# Shaping a minibinder against a dienelactone hydrolase

The starting design is a 67-residue minibinder that lays its strands and loops against dienelactone hydrolase from Mesorhizobium sp.

Target: MSGLQRQGRLAGRLDLTRIGRAGHSYGGVSTMVAAGQRMGPGGQWSFKEPRIRAGLVMSPNIPIQGGVLVALYRDIRIPLFHITGTRDGNAVPGNKEFDPIQRTLLYEALTIPHQYLLVLERADHNSFSGLKYEPHAHGPADETRYTRVVQDGAVSFFDAYLNGKTAALAALRHEFQSSLEPTDRFEWK

Starting design: MELVDIFESEGLKLIIVKLDEDTLFTQIVDKDKNILDAQIIDEDTGEIYSAEDINDPELLKEVLKYA

The two are predicted to dock like this:
Amino acid sequence: MSGLQRQGRLAGRLDLTRIGRAGHSYGGVSTMVAAGQRMGPGGQWSFKEPRIRAGLVMSPNIPIQGGVLVALYRDIRIPLFHITGTRDGNAVPGNKEFDPIQRTLLYEALTIPHQYLLVLERADHNSFSGLKYEPHAHGPADETRYTRVVQDGAVSFFDAYLNGKTAALAALRHEFQSSLEPTDRFEWK
Amino acid sequence: MELVDIFESEGLKLIIVKLDEDTLFTQIVDKDKNILDAQIIDEDTGEIYSAEDINDPELLKEVLKYA
């Protein structure tokens, strides 16, 4: 599933004065820019879109160079739902070493409330892309589970933060975890 | 090369393109189409390579067409 395709489908379900954005991998970068990630040397330029009131990023990247890169996110003031997997390493098989925990660092770096983290056991980079024939470290039952869980979480998240549905917020914070496996990680702040 | 998104703010454009499965390219241009910044982002590692490390004038020119 491409981030732009998901963004368009979710946006069509929302109030036109409040827009949600979702993205996987590359679309996650676009989502973060719209949310307020600063661009250019030293983060000198903003392309923040104030109508984007909540965002969902799958397989997020954080550029980790010199510890200064956290400051690029200083203008982010909206709820974000961060989704990755325990095997969400390299998108393309190769010699690069990549620890999947690095995809949680954006969530860890944000100190504002209303941030959510979901780490799905055995999910890899392509588990969120919609491509069924990519190499996976998991089976077809996992792919069905990931799709359902991500869709259910996304619906509750956007209902809560775009449509003001308090029942959806309660479901996300207090009920969503019961649909996960014990080895999945779900938390919020 | 695939266009991901274009943002505009205060006379600047940010152009985001996908170069391949694990590589994004971003380019910031002003209203006169001067390139103010260009970066390659490795989507697998999050590493960023600046315009100084990009020795590909045809890439810069090709992306500028979106401005």

The binder's Phe7, Leu12, Leu14 and Ile28 cover a hydrophobic patch that includes the target's Val33, Met39, Trp45 and Phe47. Its Asp5 pairs with the target's Arg21, its second and third strands flank the target's Tyr26, and its acidic loop at positions 43 and 44 reaches the target's Asn61 and Asn90.

All structures and outcomes here are computed, so any statement about binding is a prediction from a modelled interface, not a measurement. Each step makes replacements in the binder and is compared with the reference, the best design so far.

## The acidic loop and its neighbours

What happens when Glu43 and Glu47 both change to Leu? The design scores level with the reference, which stays. Leu43 still lies against the target's Tyr26 but gives up Glu43's hydrogen bonds to the target's Ser25 and Asn61. Neither side chain at position 47 makes a lasting contact.

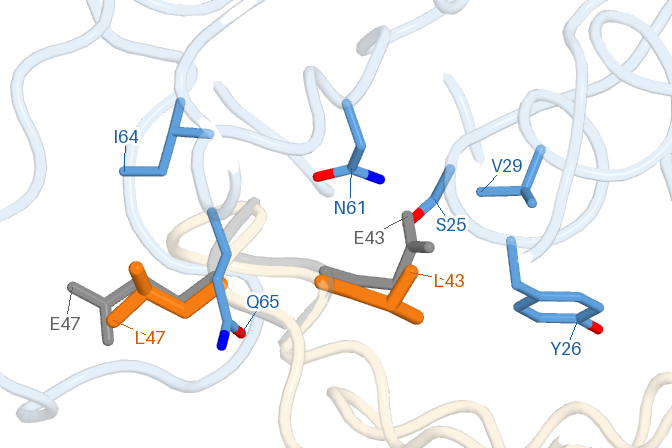
Glu43 to Leu and Glu47 to Leu near the target's Tyr26, Asn61 and Ile64, with old side chains gray, new ones orange and target residues blue. The close-ups each come from a single predicted structure, whose polar contacts are dashed; the description keeps to bonds found in a majority of the models.

How about Thr23 to Asp with Glu43 to Ile? This scores above the reference and replaces it. Ile43 packs against the target's Tyr26 and Asn61 and keeps the backbone hydrogen bond to Asn61, while Asp23 loses the one to Tyr26. The branched hydrophobic side chain may fit well here, but the replacements share the credit.

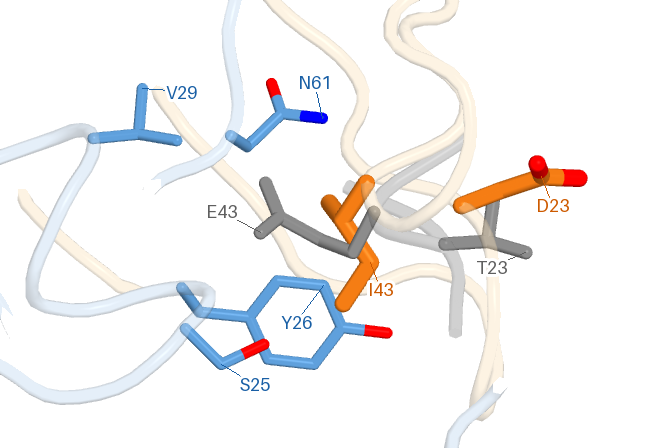
Glu43 to Ile and Thr23 to Asp beside the target's Tyr26 and Asn61.

What follows from Asp42 to Glu with Asp44 to Asn? The design scores about the same, and neither is kept. Glu42 loses touch with the target's Asn61 and Lys96. Asn44 trades a salt bridge with the target's Arg103 for a hydrogen bond and meets its Phe98. The contacts leave the tie unexplained.

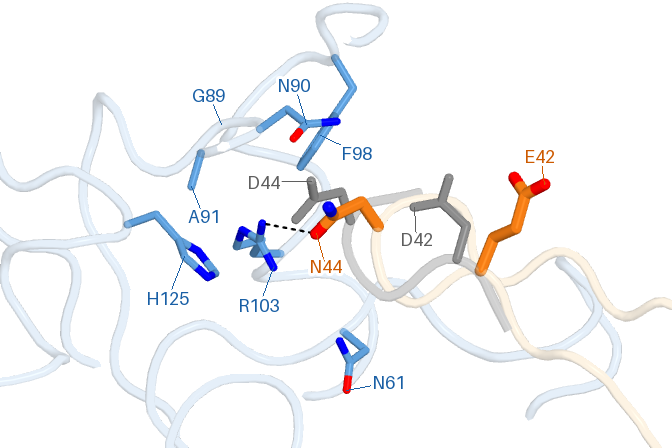
Asp44 to Asn and Asp42 to Glu near the target's Asn61, Phe98 and Arg103.

## The strands and the aromatic surfaces

What do Asp5 to Lys and Glu47 to Ile do? Together they score below the reference. Lys5 puts a positive charge beside the target's Arg21, where Asp5 forms a salt bridge. Ile47 also drops the bridge that Glu47 makes to the target's Lys96 in this reference, so either change could be costly.

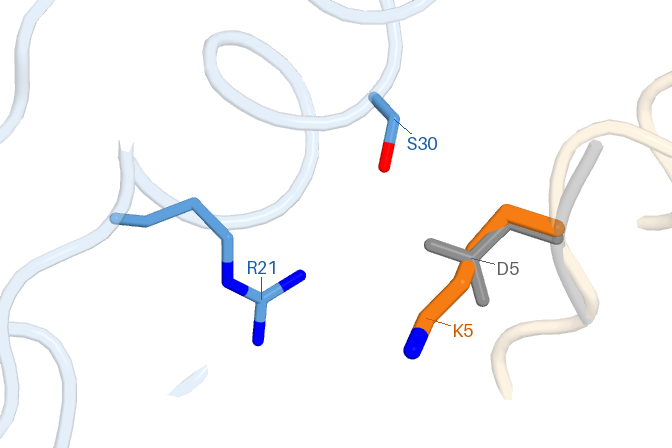
Asp5 to Lys beside the target's Arg21 and Ser30.

And Asp20 to Phe with Asp37 to Gln? This pair also scores below the reference. Phe20 finds no stable partner, and the backbone hydrogen bond to the target's Tyr26 disappears. Gln37 touches the target's Gly40 in place of Pro41 and Trp45.

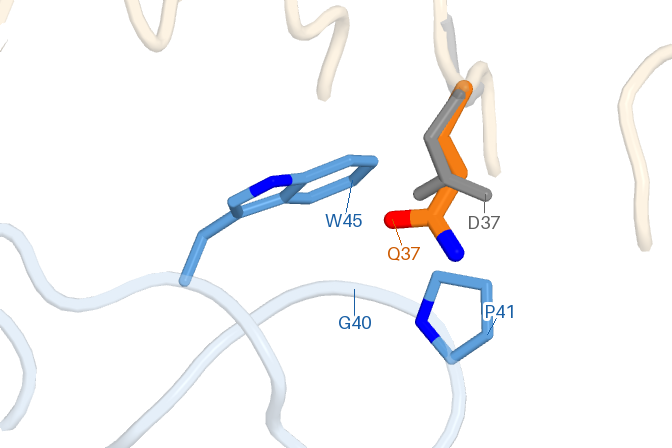
Asp37 to Gln near the target's Gly40, Pro41 and Trp45.

What does Leu12 to Phe do alone? It scores above the reference and is carried forward. Its partners are still the target's Trp45 and Phe47, so the likely gain is a broader, flatter surface against those rings. Elsewhere, the binder's Val4 reaches the target's Tyr26, and its Glu47 settles against the target's Ile64 and Gln65.

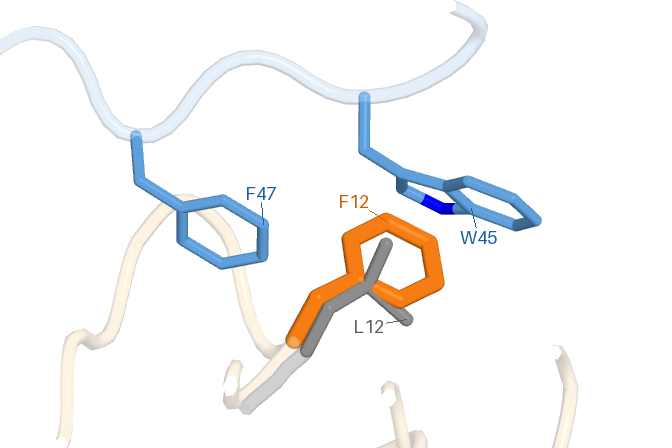
Leu12 to Phe against the target's Trp45 and Phe47.

What about Val4 to Phe, with Asp23 back to Thr? The result scores above the reference and takes its place. Phe4 extends the packing from the target's Tyr26 to Gly27, while Thr23 only grazes Tyr26. The binder's Asp20 and Glu21 gain backbone hydrogen bonds to that tyrosine. The new ring plausibly helps, though it is not tested alone.

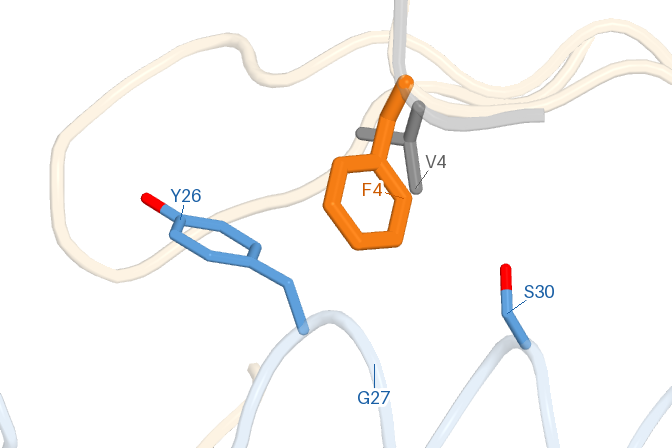
Val4 to Phe beside the target's Tyr26, Gly27 and Ser30.

How does Glu21 to Phe fare? It scores level with the reference and is set aside. Both residues touch the target's Val92 and bond to its Tyr26 through the backbone, which suggests the side chain matters little.

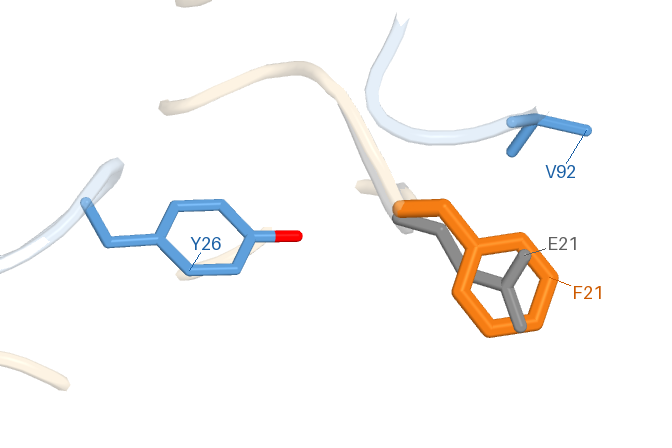
Glu21 to Phe near the target's Tyr26 and Val92.

What comes of Phe7 to Trp with Leu24 to Tyr? The design scores far below the reference, and no reliable bound arrangement emerges. In the reference, Phe7 nests among the target's Ser30, Val33, Ala34, Phe47 and Glu49, and Leu24 meets its Tyr26 and Val29. Either larger ring might crowd its site, but the model cannot show this.

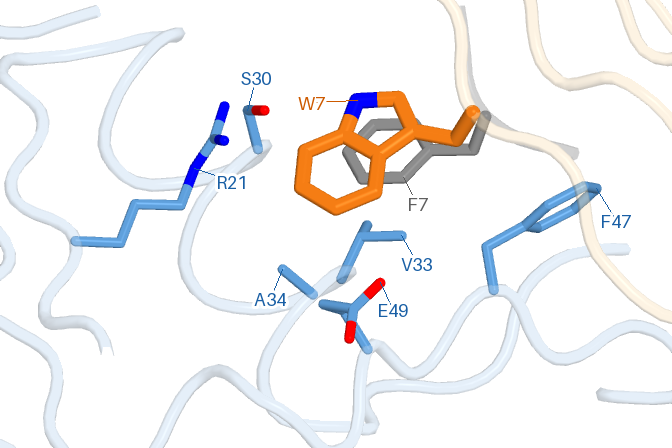
Phe7 to Trp with the target's Ser30, Val33, Ala34 and Phe47.

## The fifth strand and the surrounding contacts

Where do Ile43 to Phe and Glu47 to Ser lead? They score far below the reference. Phe43 reaches the target's Val29 but loses backbone hydrogen bonds to its Asn61 and Arg103. The short Ser47 gives up Glu47's hydrogen bonds to the backbone of the target's Gly66 and Gly67. Either loss could contribute.

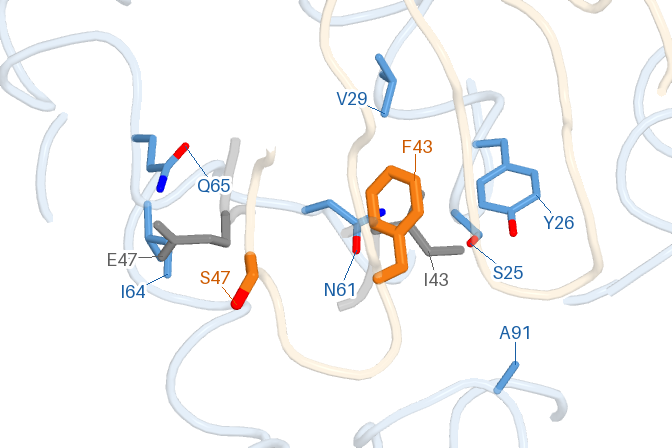
Ile43 to Phe and Glu47 to Ser near the target's Tyr26, Val29, Asn61 and Ile64.

What of Phe4 to Trp with Gly46 to Asp? Again the design scores far below the reference. Trp4 adds hydrogen bonds to the target's Tyr26 and Ser30, and Asp46 to its Asn61 and Ile62. However, Gly46's backbone pairing with the target's Ile64 vanishes, and the new bonds apparently do not compensate.

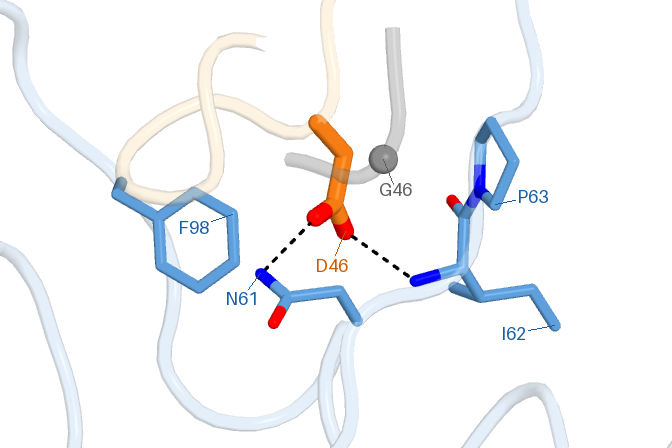
Gly46 to Asp among the target's Asn61, Ile62 and Phe98.

How do Asp5 to Leu and Glu47 to Ala compare? They score far below the reference. Leu5 can offer neither a salt bridge to the target's Arg21 nor a hydrogen bond to its Ser30. Ala47 merely brushes the target's Gln65, so polar anchors go missing at both sites.

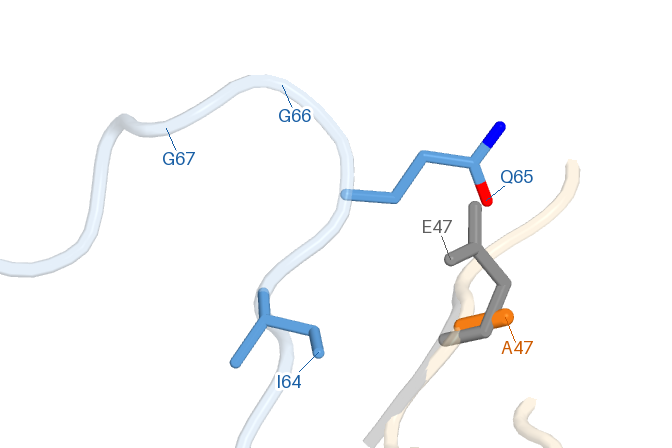
Glu47 to Ala beside the target's Ile64, Gln65, Gly66 and Gly67.

What does a single methyl group do, in Gly46 to Ala? It scores far below the reference. The pairing with the target's Ile64 survives, but the methyl meets its Asn61, and the binder's Asp22 and Asp44 lose their salt bridges to the target's Lys96. Perhaps the site has no room for a side chain, or needs a backbone shape that favors glycine.

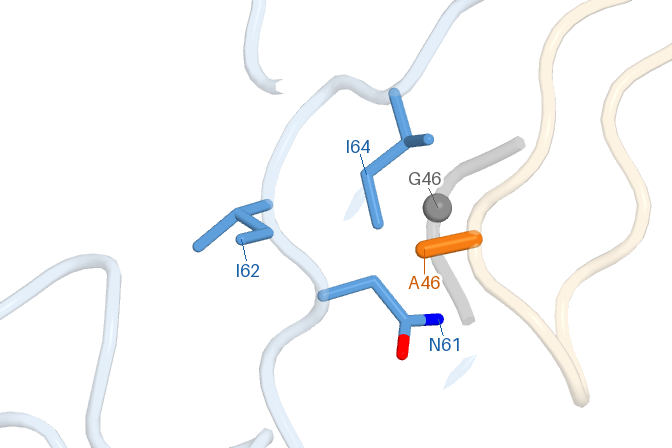
Gly46 to Ala near the target's Asn61, Ile62 and Ile64.

What if Phe4 returns to Val while Asp44 changes to Asn? This scores below the reference. Val4 no longer reaches the target's Gly27, and neutral Asn44 cannot form salt bridges with its Lys96 and Arg103. Since Asn44 is part of an earlier tie, the missing ring may matter more, though the two are not separated.

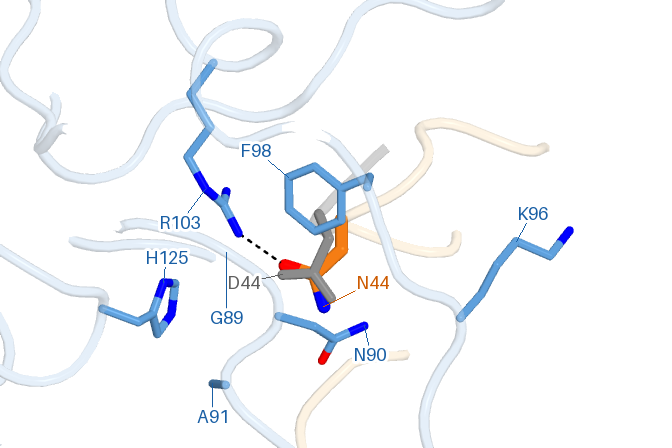
Asp44 to Asn near the target's Asn90, Lys96, Phe98 and Arg103.

And Asp44 to Glu with Glu47 to Met? The pair scores far below the reference. Glu44 keeps the charge but bonds to the backbone of the target's Ala91 and Val92, leaving Lys96 and Arg103, so length seems to matter. Met47 touches the target's Gln65 without bonding to the neighbouring glycines.

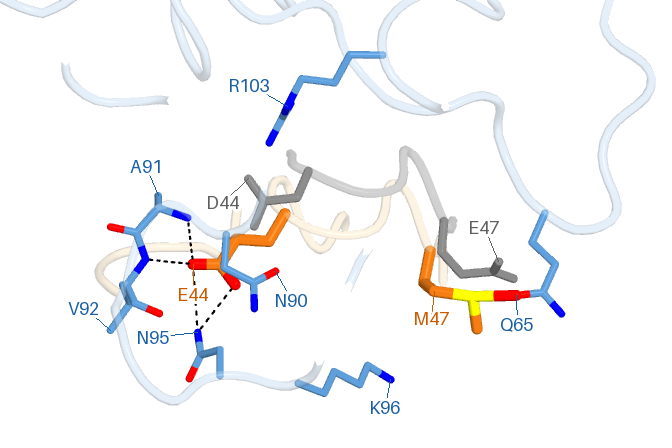
Asp44 to Glu and Glu47 to Met near the target's Gln65, Ala91, Lys96 and Arg103.

What results from Leu36 to Phe with Gln39 to Gly? The design scores far below the reference. Phe36 meets the target's Trp45 as Leu36 does, and Gly39 loses only faint contacts around the target's Gly40. These small changes hardly explain the drop, though glycine may loosen the binder's strand.

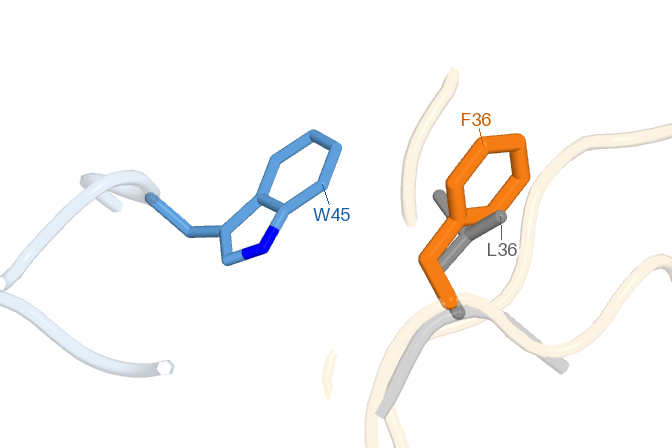
Leu36 to Phe beside the target's Trp45.

What about Ile43 to Tyr with Glu47 to Arg? This too scores far below the reference. Tyr43 reaches the target's Pro63 but, like Phe43, loses the backbone bonds to its Asn61 and Arg103. Arg47 reverses the charge and loses the bonds to the target's Gly66 and Gly67. The blame cannot be divided.

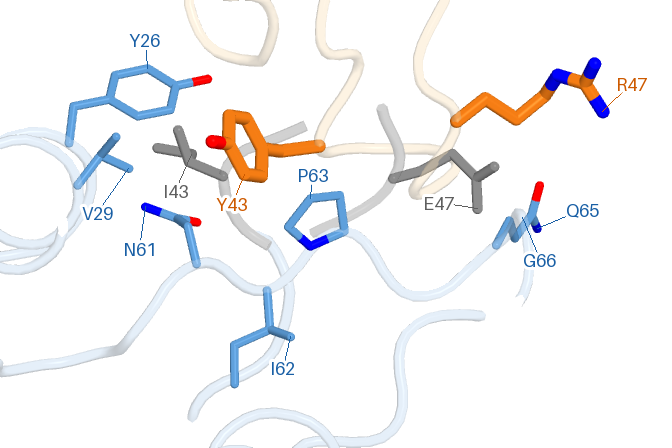
Ile43 to Tyr and Glu47 to Arg near the target's Asn61, Pro63, Gln65 and Gly66.

How does Glu8 to Asp fare? It scores about the same as the reference, which stands. Either acid only skims the target's Phe47, as expected of a peripheral position.

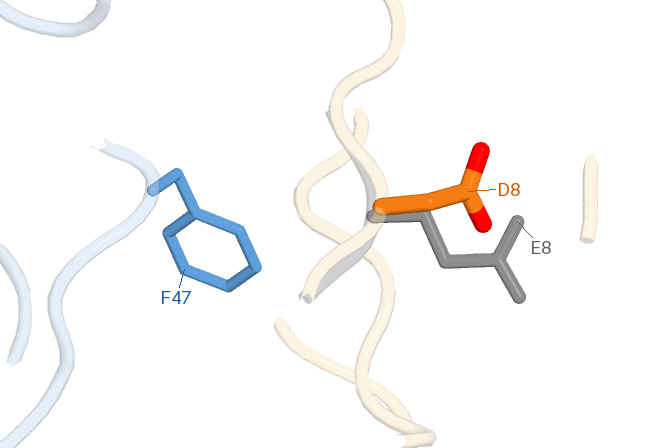
Glu8 to Asp near the target's Phe47.

## The whole interface

The best design carries Val4 to Phe, Leu12 to Phe and Glu43 to Ile. It scores far above the start, and its interface is predicted with confidence.

Final design: MELFDIFESEGFKLIIVKLDEDTLFTQIVDKDKNILDAQIIDIDTGEIYSAEDINDPELLKEVLKYA

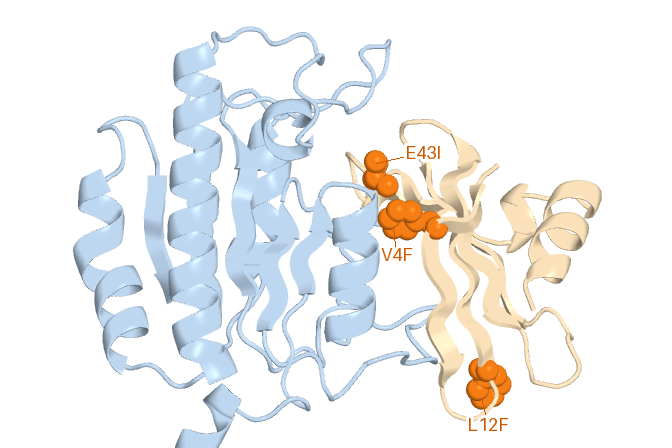
The final complex, with the target pale blue, the binder pale orange and side chains that differ from the start as orange spheres.

What does this target want from a binder? The predictions favor hydrophobic cover for its Trp45 and Phe47 patch, from the binder's Phe7, Leu14, Ile28 and Phe12, the only gain isolated by a single replacement. Around the target's Tyr26, they favor the binder's Phe4, Leu24 and Ile43.

They also favor well-placed acids on the binder: Asp5 facing the target's Arg21, Asp44 by its Lys96 and Arg103, and Glu47 by its glycine loop, although most of this evidence comes from paired replacements. Binder position 46 is best left as glycine, pairing with the target's Ile64, while positions 8 and 21 tolerate the changes tried. The predictions argue against a side chain at 46 and, less directly, against a positive charge at 5, aromatic rings at 43 and extra bulk at 7 and 24.